Reshaping a minibinder against Mov34/MPN/PAD-1

The starting design is a 63-residue, three-helix minibinder that lays its first helix across a Mov34/MPN/PAD-1 protein from Planctomycetia. Structures and outcomes are computed rather than measured, with each change in binding taken from how a structure prediction model rates the interface.

Target sequence: MPPFRLVIPRPVFEEMLSHARADRPNECCGLLAGVVEANVGRVRKLHRLVNELASPVAFRSESRSLFAAMKAMRQAGTDVLAVYHSHPLSDPIPSRHDLAQNYSERVVNLIVGLVPEPPDVRAWWLNGTGYSAAEWRVEAVNPA

Starting binder: MSLSAEDRERLRRFARLFLQISNPRLDLDGIRDKIAGISREEFDEEAFEFFLEELEEFAREAQ

Here is the predicted structure of the unmutated complex.
Amino acid sequence: MPPFRLVIPRPVFEEMLSHARADRPNECCGLLAGVVEANVGRVRKLHRLVNELASPVAFRSESRSLFAAMKAMRQAGTDVLAVYHSHPLSDPIPSRHDLAQNYSERVVNLIVGLVPEPPDVRAWWLNGTGYSAAEWRVEAVNPA
Amino acid sequence: MSLSAEDRERLRRFARLFLQISNPRLDLDGIRDKIAGISREEFDEEAFEFFLEELEEFAREAQ
Repeated sequence: MPPFRLVIPRPVFEEMLSHARADRPNECCGLLAGVVEANVGRVRKLHRLVNELASPVAFRSESRSLFAAMKAMRQAGTDVLAVYHSHPLSDPIPSRHDLAQNYSERVVNLIVGLVPEPPDVRAWWLNGTGYSAAEWRVEAVNPA
Repeated sequence: MSLSAEDRERLRRFARLFLQISNPRLDLDGIRDKIAGISREEFDEEAFEFFLEELEEFAREAQ
């Protein structure tokens, strides 16, 4: 399937930043879940994961938090659209570790760079040993 | 009950994600024991077994 454009509701985007800031100086990790329609991936929910490495330069999701997120997605009928993690000490560019561990297809890799304020957020498609920019945006949510 | 085609595809994607972000060393020997306590609460038995089959297949392909 072709790539999709990632659309993130503002409250979800702000929660992602809050998670990344809360875990500093360690990397955080999490999932953005939603649905793809007409080449647009619309995020519906963020799932915080636990980084069991407690490291500022690497992450590994703790299994219980990951399976809890997977259960929620099965119940909601949603899929993973993006995996996010933070770089507290470096630019939001995929590292060699990020590239070597990319087993998923059609999942955006979001990186929250925490060196600048406000954080520098970039989205990537990973393909073997390389990467390319993923199209993404933040969407205001009508308070209804 | 039985897995739908949609659920099977979702579980297949979950297995690949698990390898990417939770089990990067492809340590399959202990994986059933490591997550056994989770399976009854998070995945029914059929879904869990399908997840493991996909995980094992993908791990072989990644080597």

Along helix 1, the binder's Asp7, Arg10 and Arg13 form salt bridges with target Arg74 and Asp79, while its Phe14, Leu17, Phe18 and Ile21 cover a largely hydrophobic surface. Helix 2, the following loop and helix 3 gather around target Phe67. All mutations are in the binder, and each variant is compared with the template, the best design so far.

1. What does Phe14Ser/Ser22Gly/Ile35Leu do? Result: It scores far below the template and is dropped. In helix 1, Phe14 spans target Met70, Met73 and Arg74, whereas the small, polar serine reaches only Met70. Gly22 loses the hydrogen bond to the backbone of target Ser61, while Leu35 still meets target Phe67. Reduced hydrophobic cover is a plausible cause, though the mutations are not tested separately.

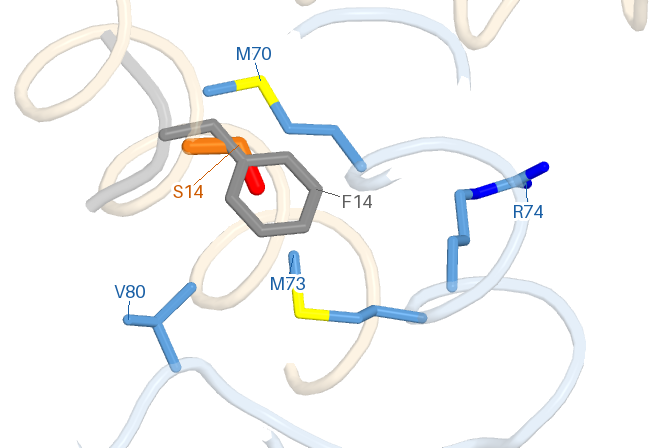
Phe14Ser beside target Met70, Met73 and Arg74, with the old side chain gray, the new one orange and target residues blue, as in all close-ups. These views use one predicted model apiece and draw its polar contacts as dashes; the text goes by what most predictions agree on, which may be fewer bonds.

2. How does Ile21Met/Ile38Asn fare? Result: The predicted effect is negative, and the template stays. Met21 keeps the backbone hydrogen bond with target Ser61 but leaves Leu66. In helix 2, Ile38 rests against target Ser63, Arg64 and Phe67, while the polar asparagine only grazes Arg64. Both changes remove nonpolar contact, so either could contribute.

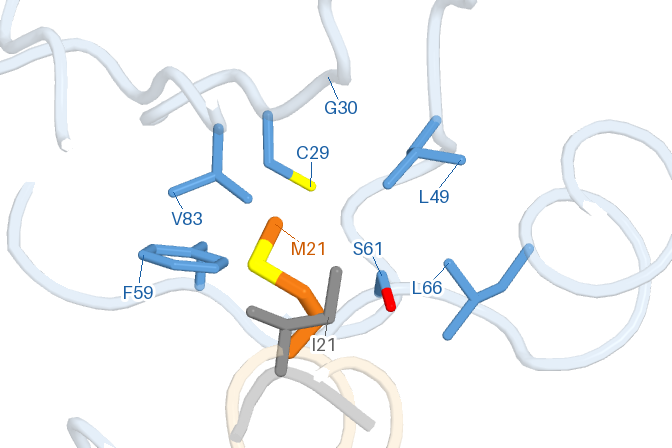
Ile21Met with target Phe59, Ser61, Leu66 and Val83.

3. What follows from Phe14Val/Ile21Phe/Lys34Met? Result: A large predicted loss rules it out. Val14, like serine before it, reaches only target Met70, suggesting that being hydrophobic is not enough without size. Phe21 trades target Leu66 for Leu49, and Met34 gains a backbone hydrogen bond to target Ser63. The binder's Arg10 also loses its salt bridge with target Asp79.

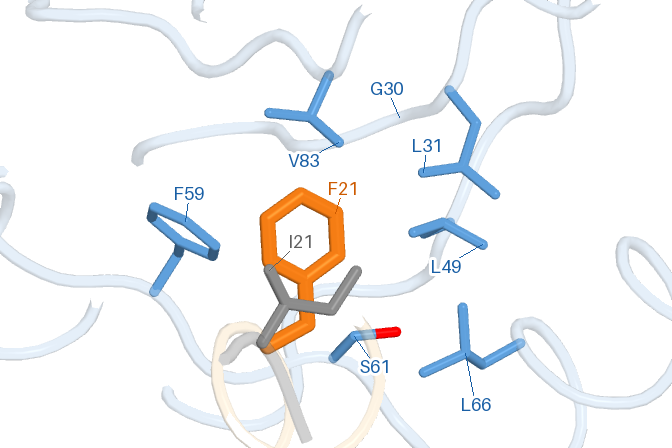
Ile21Phe among target Leu49, Phe59, Leu66 and Val83.

4. How does Arg10Lys/Leu17Val/Glu42Val compare? Result: It is inferior by the score and is set aside. Lys10 keeps the positive charge but loses the salt bridge with target Asp79 and the hydrogen bonds to the Gly77 and Thr78 backbone. Arginine's broad guanidinium group probably serves these partners better. Val17 shifts from target Leu31 and Val80 to Val83 and Val107, and Val42 cannot form glutamate's salt bridge with target Lys71.

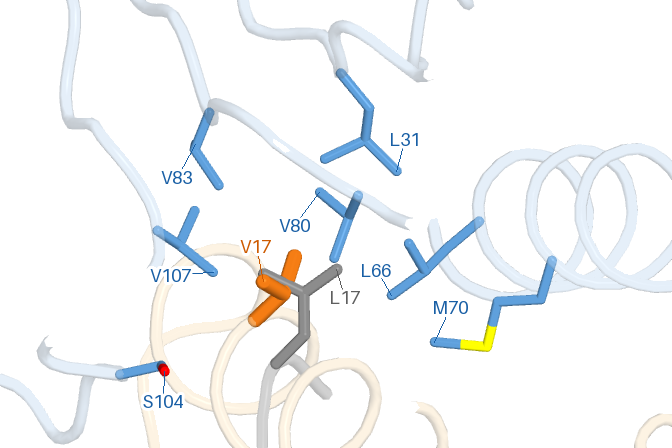
Leu17Val near target Leu31, Val80, Val83 and Val107.

5. What happens with Asp7Gly/Ser22Trp/Phe43Val? Result: It is predicted to be very harmful and is discarded. The model cannot place this binder reliably, so its contacts are unknown. The mutations remove the acid paired with target Arg74, put a bulky ring where serine bonds to target Ser61, and shrink the loop residue covering target Phe67, Met70 and Arg74. Any of these could be responsible.

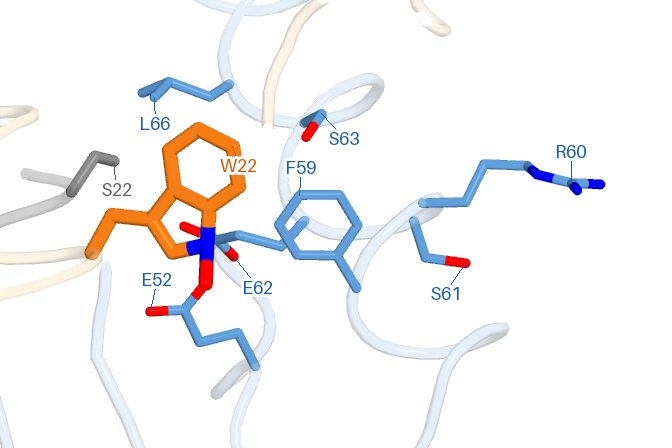
Ser22Trp near target Arg60, Ser61 and Ser63.

6. What comes of Ile35Met/Glu41Arg/Glu42Pro? Result: The predicted effect is strongly negative, so the template holds. Again the binder's placement is too uncertain to read. All three positions lie in helix 2, which faces target Phe67 and Lys71. Proline may distort the end of that helix, and Arg41 adds positive charge near a basic part of the target, but both explanations are inferences.

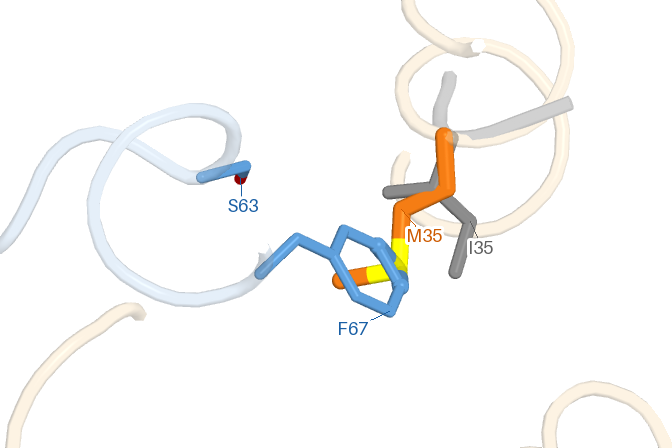
Ile35Met beside target Ser63 and Phe67.

7. Where does Ser22Asp/Asp44Glu land? Result: It scores well below the template and is not kept. Asp22 loses the hydrogen bond to target Ser61 and brings its negative charge near target Glu52. The binder's Lys34 pairs with that glutamate but also approaches the positive target Arg60. Although Glu44, in the loop, gains a salt bridge with target Arg74, repulsion and the missing hydrogen bond may outweigh it.

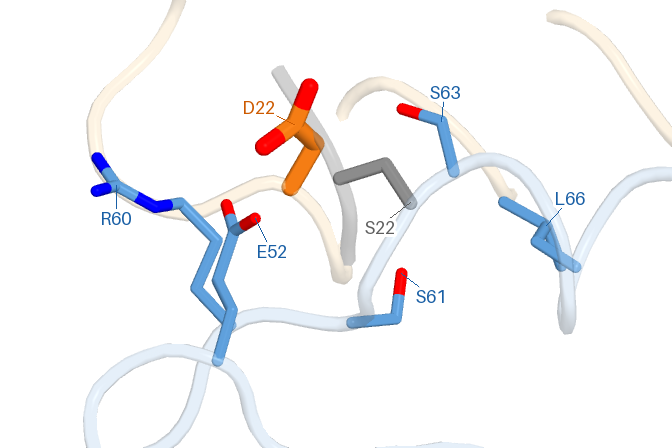
Ser22Asp with target Glu52, Arg60 and Ser61.

8. What is the effect of Arg10Tyr/Arg16Lys? Result: This variant is much inferior by the score and is dropped. Tyr10 lies against target Met70 and Arg74 and bonds to the Met70 backbone, abandoning Gly77, Thr78 and Asp79. The binder's Phe14 meanwhile slips off target Met73 and Arg74. Position 16 hardly meets the target with either side chain, making position 10 the likelier cause.

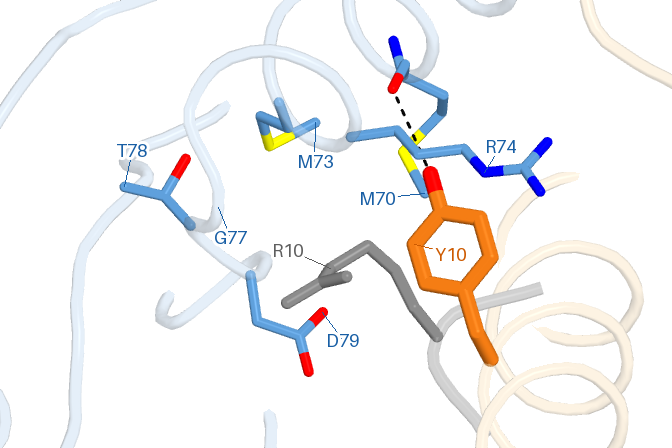
Arg10Tyr among target Met70, Arg74, Gly77 and Asp79.

9. How does Leu17Phe/Gln20Arg/Phe58Met perform? Result: It brings a predicted loss, leaving the template unchanged. Phe17 keeps target Leu31 and Val80 and adds Val83 and Val107. Arg20 bonds to the backbone of target Asn102, and position 58 makes no lasting contact either way. However, the binder's Ile21 loses its backbone hydrogen bond with target Ser61, perhaps because the larger residues nudge helix 1 out of place.

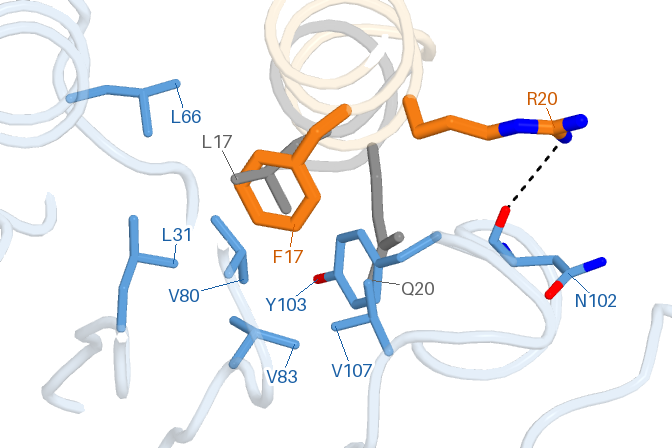
Leu17Phe and Gln20Arg with target Leu31, Val80, Asn102 and Tyr103.

10. What does Leu11Gly/Phe51Leu/Ala62Met change? Result: It is predicted to be harmful and is set aside. In helix 3, Leu51 retains target Phe67 but misses Met70, which phenylalanine reaches. Neither Gly11 nor Met62 holds a contact with the target. Glycine could still matter by weakening helix 1, where Arg10 loses its packing against target Gly77 and Phe14 leaves target Arg74.

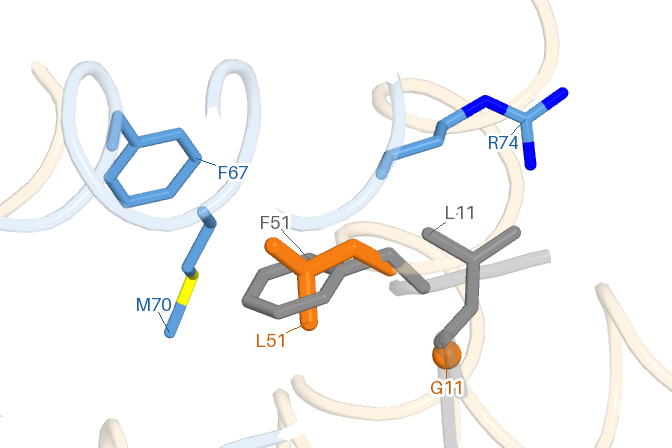
Phe51Leu and Leu11Gly with target Phe67, Met70 and Arg74.

11. What happens with Asn23His/Glu42Phe? Result: It scores above the template and replaces it. Phe42 gives up the salt bridge with target Lys71 but spreads across Arg64, Phe67, Ala68 and Lys71. An aromatic ring plausibly suits this surface, since arginine and lysine have long nonpolar stems. His23, in the loop after helix 1, only brushes target Ser63, although the binder's Ser22 now bonds to that residue. Either mutation may contribute, and both carry forward.

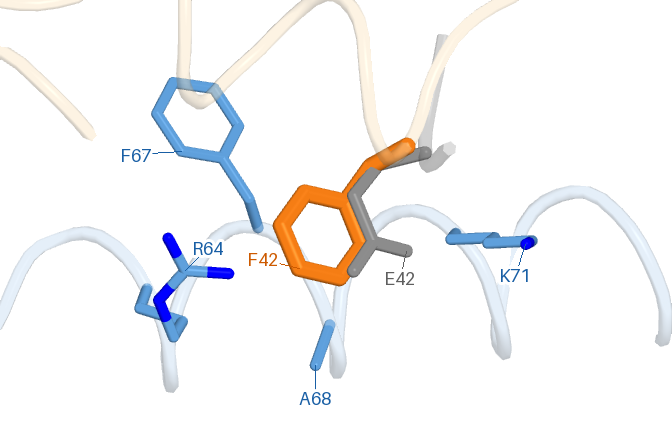
Glu42Phe beside target Arg64, Phe67, Ala68 and Lys71.

12. How does Arg13Tyr/Ile21Tyr fare? Result: The predicted effect is negative, so neither mutation is kept. Tyr13 loses the salt bridge with target Asp79 and finds no stable partner. Tyr21 meets target Val83 but gives up Phe59, Leu66 and the backbone hydrogen bond with Ser61. The neighboring Ser22 also loses its bond to target Ser63, suggesting that the large ring unsettles this end of the helix.

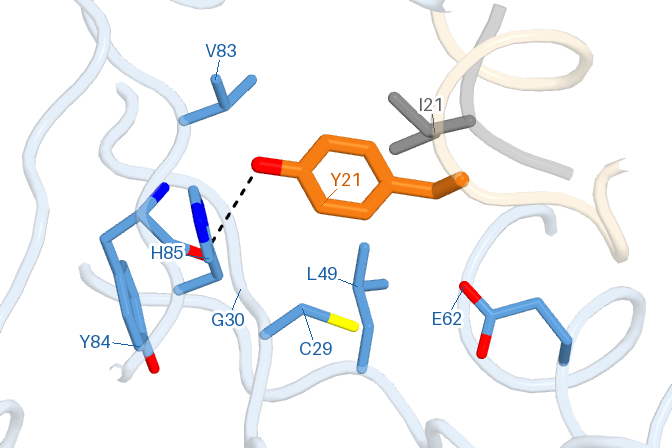
Ile21Tyr near target Leu49, Val83 and His85.

13. What follows from Phe14Tyr/Phe18Met/Gln20Tyr? Result: It is inferior by the score, and the template stays. Tyr14 keeps target Met70 and Met73 and exchanges packing against Arg74 for a bond to its backbone. Met18 preserves contact with target Leu66 and Phe67. Tyr20 reaches target Gln101 but loses a hydrogen bond to Asn102, and the binder's Arg10 loses one to target Gly77. These modest shifts do not clearly explain the outcome.

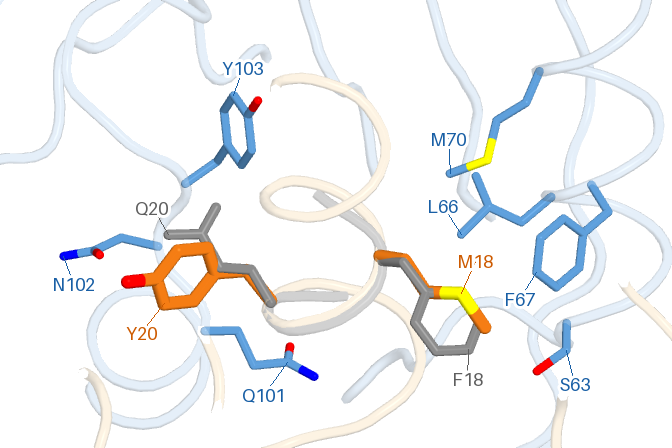
Gln20Tyr and Phe18Met with target Leu66, Phe67, Asn102 and Tyr103.

14. What comes of Glu6Arg/Glu41Gln/Ala62Leu? Result: A predicted gain makes it the new template. Arg6, early in helix 1, bonds to the backbone of target Gly77, and Leu62, at the end of helix 3, meets target Tyr103. Neither position held a contact before. Gln41 replaces a salt bridge to target Arg64 with a hydrogen bond, and the binder's Arg13 moves from target Asp79 to the backbone of Val80 and Glu105. A wider interface may explain the gain, but no mutation can be credited alone.

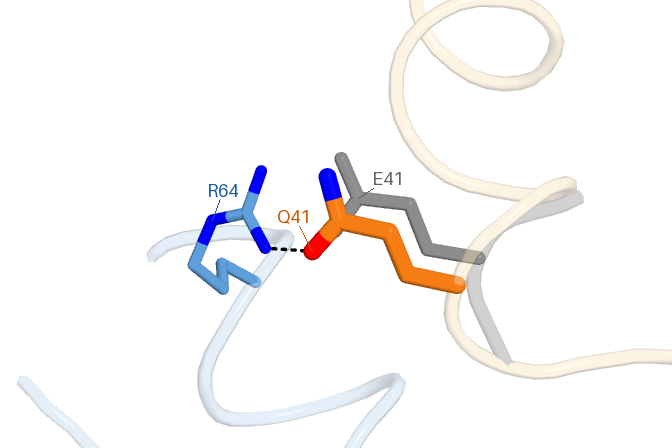
Glu41Gln beside target Arg64.

15. How does Arg10Ile/Leu19Pro/Ile21Leu compare? Result: It scores far below the template and is discarded. The model finds no dependable docking arrangement. Isoleucine cannot make Arg10's polar bonds to target Thr78 and Asp79. Proline replaces a leucine that touches target Tyr103 and, lacking a backbone NH, probably disrupts helix 1. Whether Leu21 itself is tolerated remains unknown.

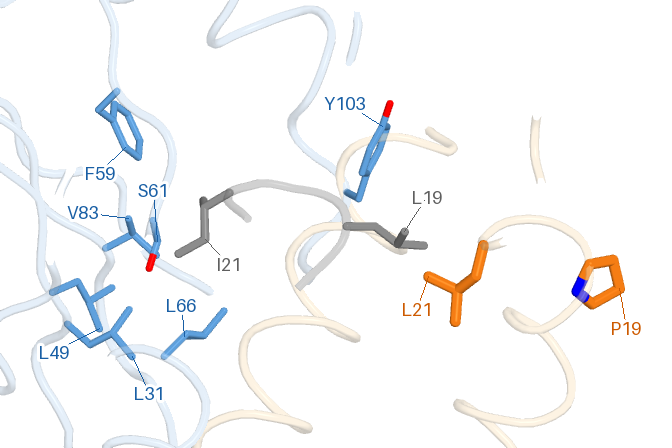
Ile21Leu and Leu19Pro near target Phe59, Leu66 and Tyr103, with the variant laid onto the earlier design's pose.

16. What is the effect of Arg10Tyr/Arg13Met/Phe42Ile? Result: The predicted loss is large, and the template holds. Tyr10 again gives up the bonds to target Thr78 and Asp79. Met13 ends an unfavorable approach to the positive target Arg106 but loses the backbone bonds to Val80 and Glu105. Ile42 keeps target Phe67 and Lys71 without reaching Arg64 or Ala68. Polar anchoring and nonpolar cover thus shrink together.

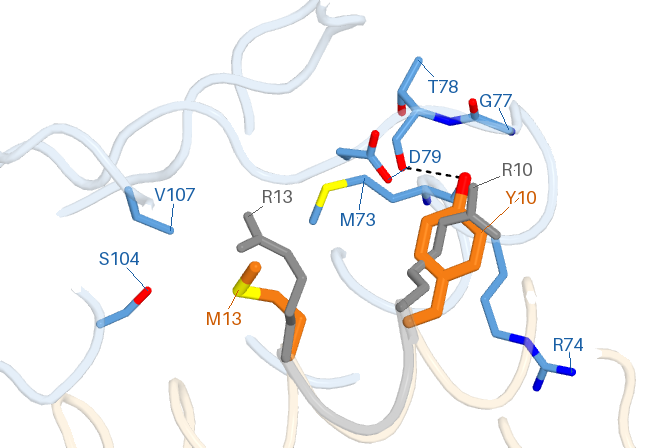
Arg10Tyr and Arg13Met with target Arg74, Thr78, Asp79 and Ser104.

17. Where does Leu17Ile/Ile21Val land? Result: It is predicted to be harmful and is dropped. Ile17 exchanges target Leu31 for Val107, much as valine did, so branching near the backbone may fit poorly here. Val21 keeps isoleucine's partners and adds target Val83, offering no obvious reason for a loss. Nearby, the binder's Gln20 turns from target Tyr103 and Ser104 toward Asn109.

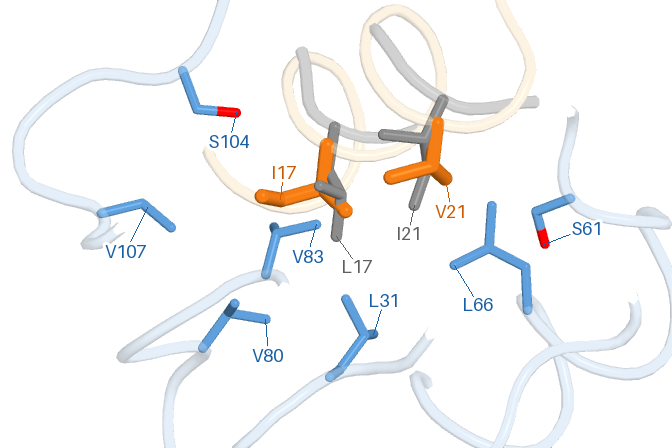
Ile21Val and Leu17Ile among target Leu31, Leu66, Val83 and Val107.

18. What does Pro24Val/Phe43Leu do? Result: It scores below the template and is not kept. Both mutations lie in loops. Val24 loses proline's contact with target Arg60, which the binder's His23 takes over, while Ser22 loses its bond to target Ser63. Leu43 retains target Met70 but leaves Phe67 and Arg74, suggesting that a broad ring is better at spanning them.

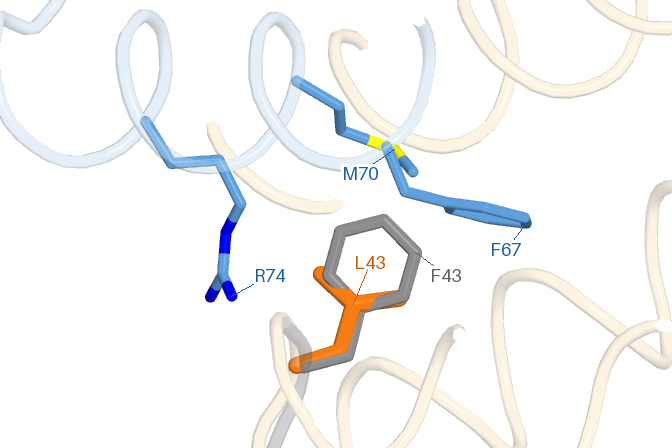
Phe43Leu with target Phe67, Met70 and Arg74.

The best design is variant 14, which carries Glu6Arg/Asn23His/Glu41Gln/Glu42Phe/Ala62Leu. It scores above the start, and its interface is predicted with confidence.

Final binder: MSLSARDRERLRRFARLFLQISHPRLDLDGIRDKIAGISRQFFDEEAFEFFLEELEEFARELQ

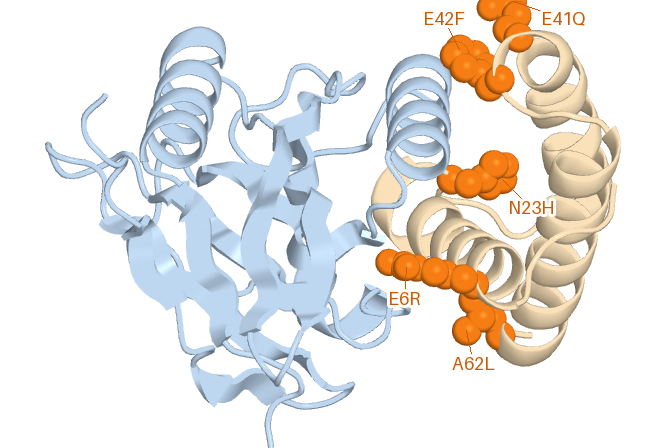
The whole final complex, with the target pale blue, the binder pale orange and side chains that differ from the start as orange spheres.

Because every variant combines mutations, preferences at single positions remain inferences. The predictions favor broad aromatic cover of the target helix bearing Phe67 and Met70, supplied by binder phenylalanines 14, 18, 42, 43 and 51. Beside them, they favor medium aliphatic residues: Leu17 against target Leu31 and Val80, and Ile21 against target Phe59 and Leu66, with its backbone bonded to Ser61.

At the edges, the favored binder uses Arg10 to engage target Thr78 and Asp79, Arg6 and Arg13 to bond to the target backbone, and Asp7 and Asp44 to pair with target Arg74. Its small, neutral Ser22 bonds to target Ser61 and Ser63, its Gln41 bonds to target Arg64, and its Leu62 extends the cover of target Tyr103.

The predictions argue against replacing Arg10 or Ile21, shrinking the interface phenylalanines, placing an acid at position 22 near target Glu52, and putting proline or glycine into the binder's helices.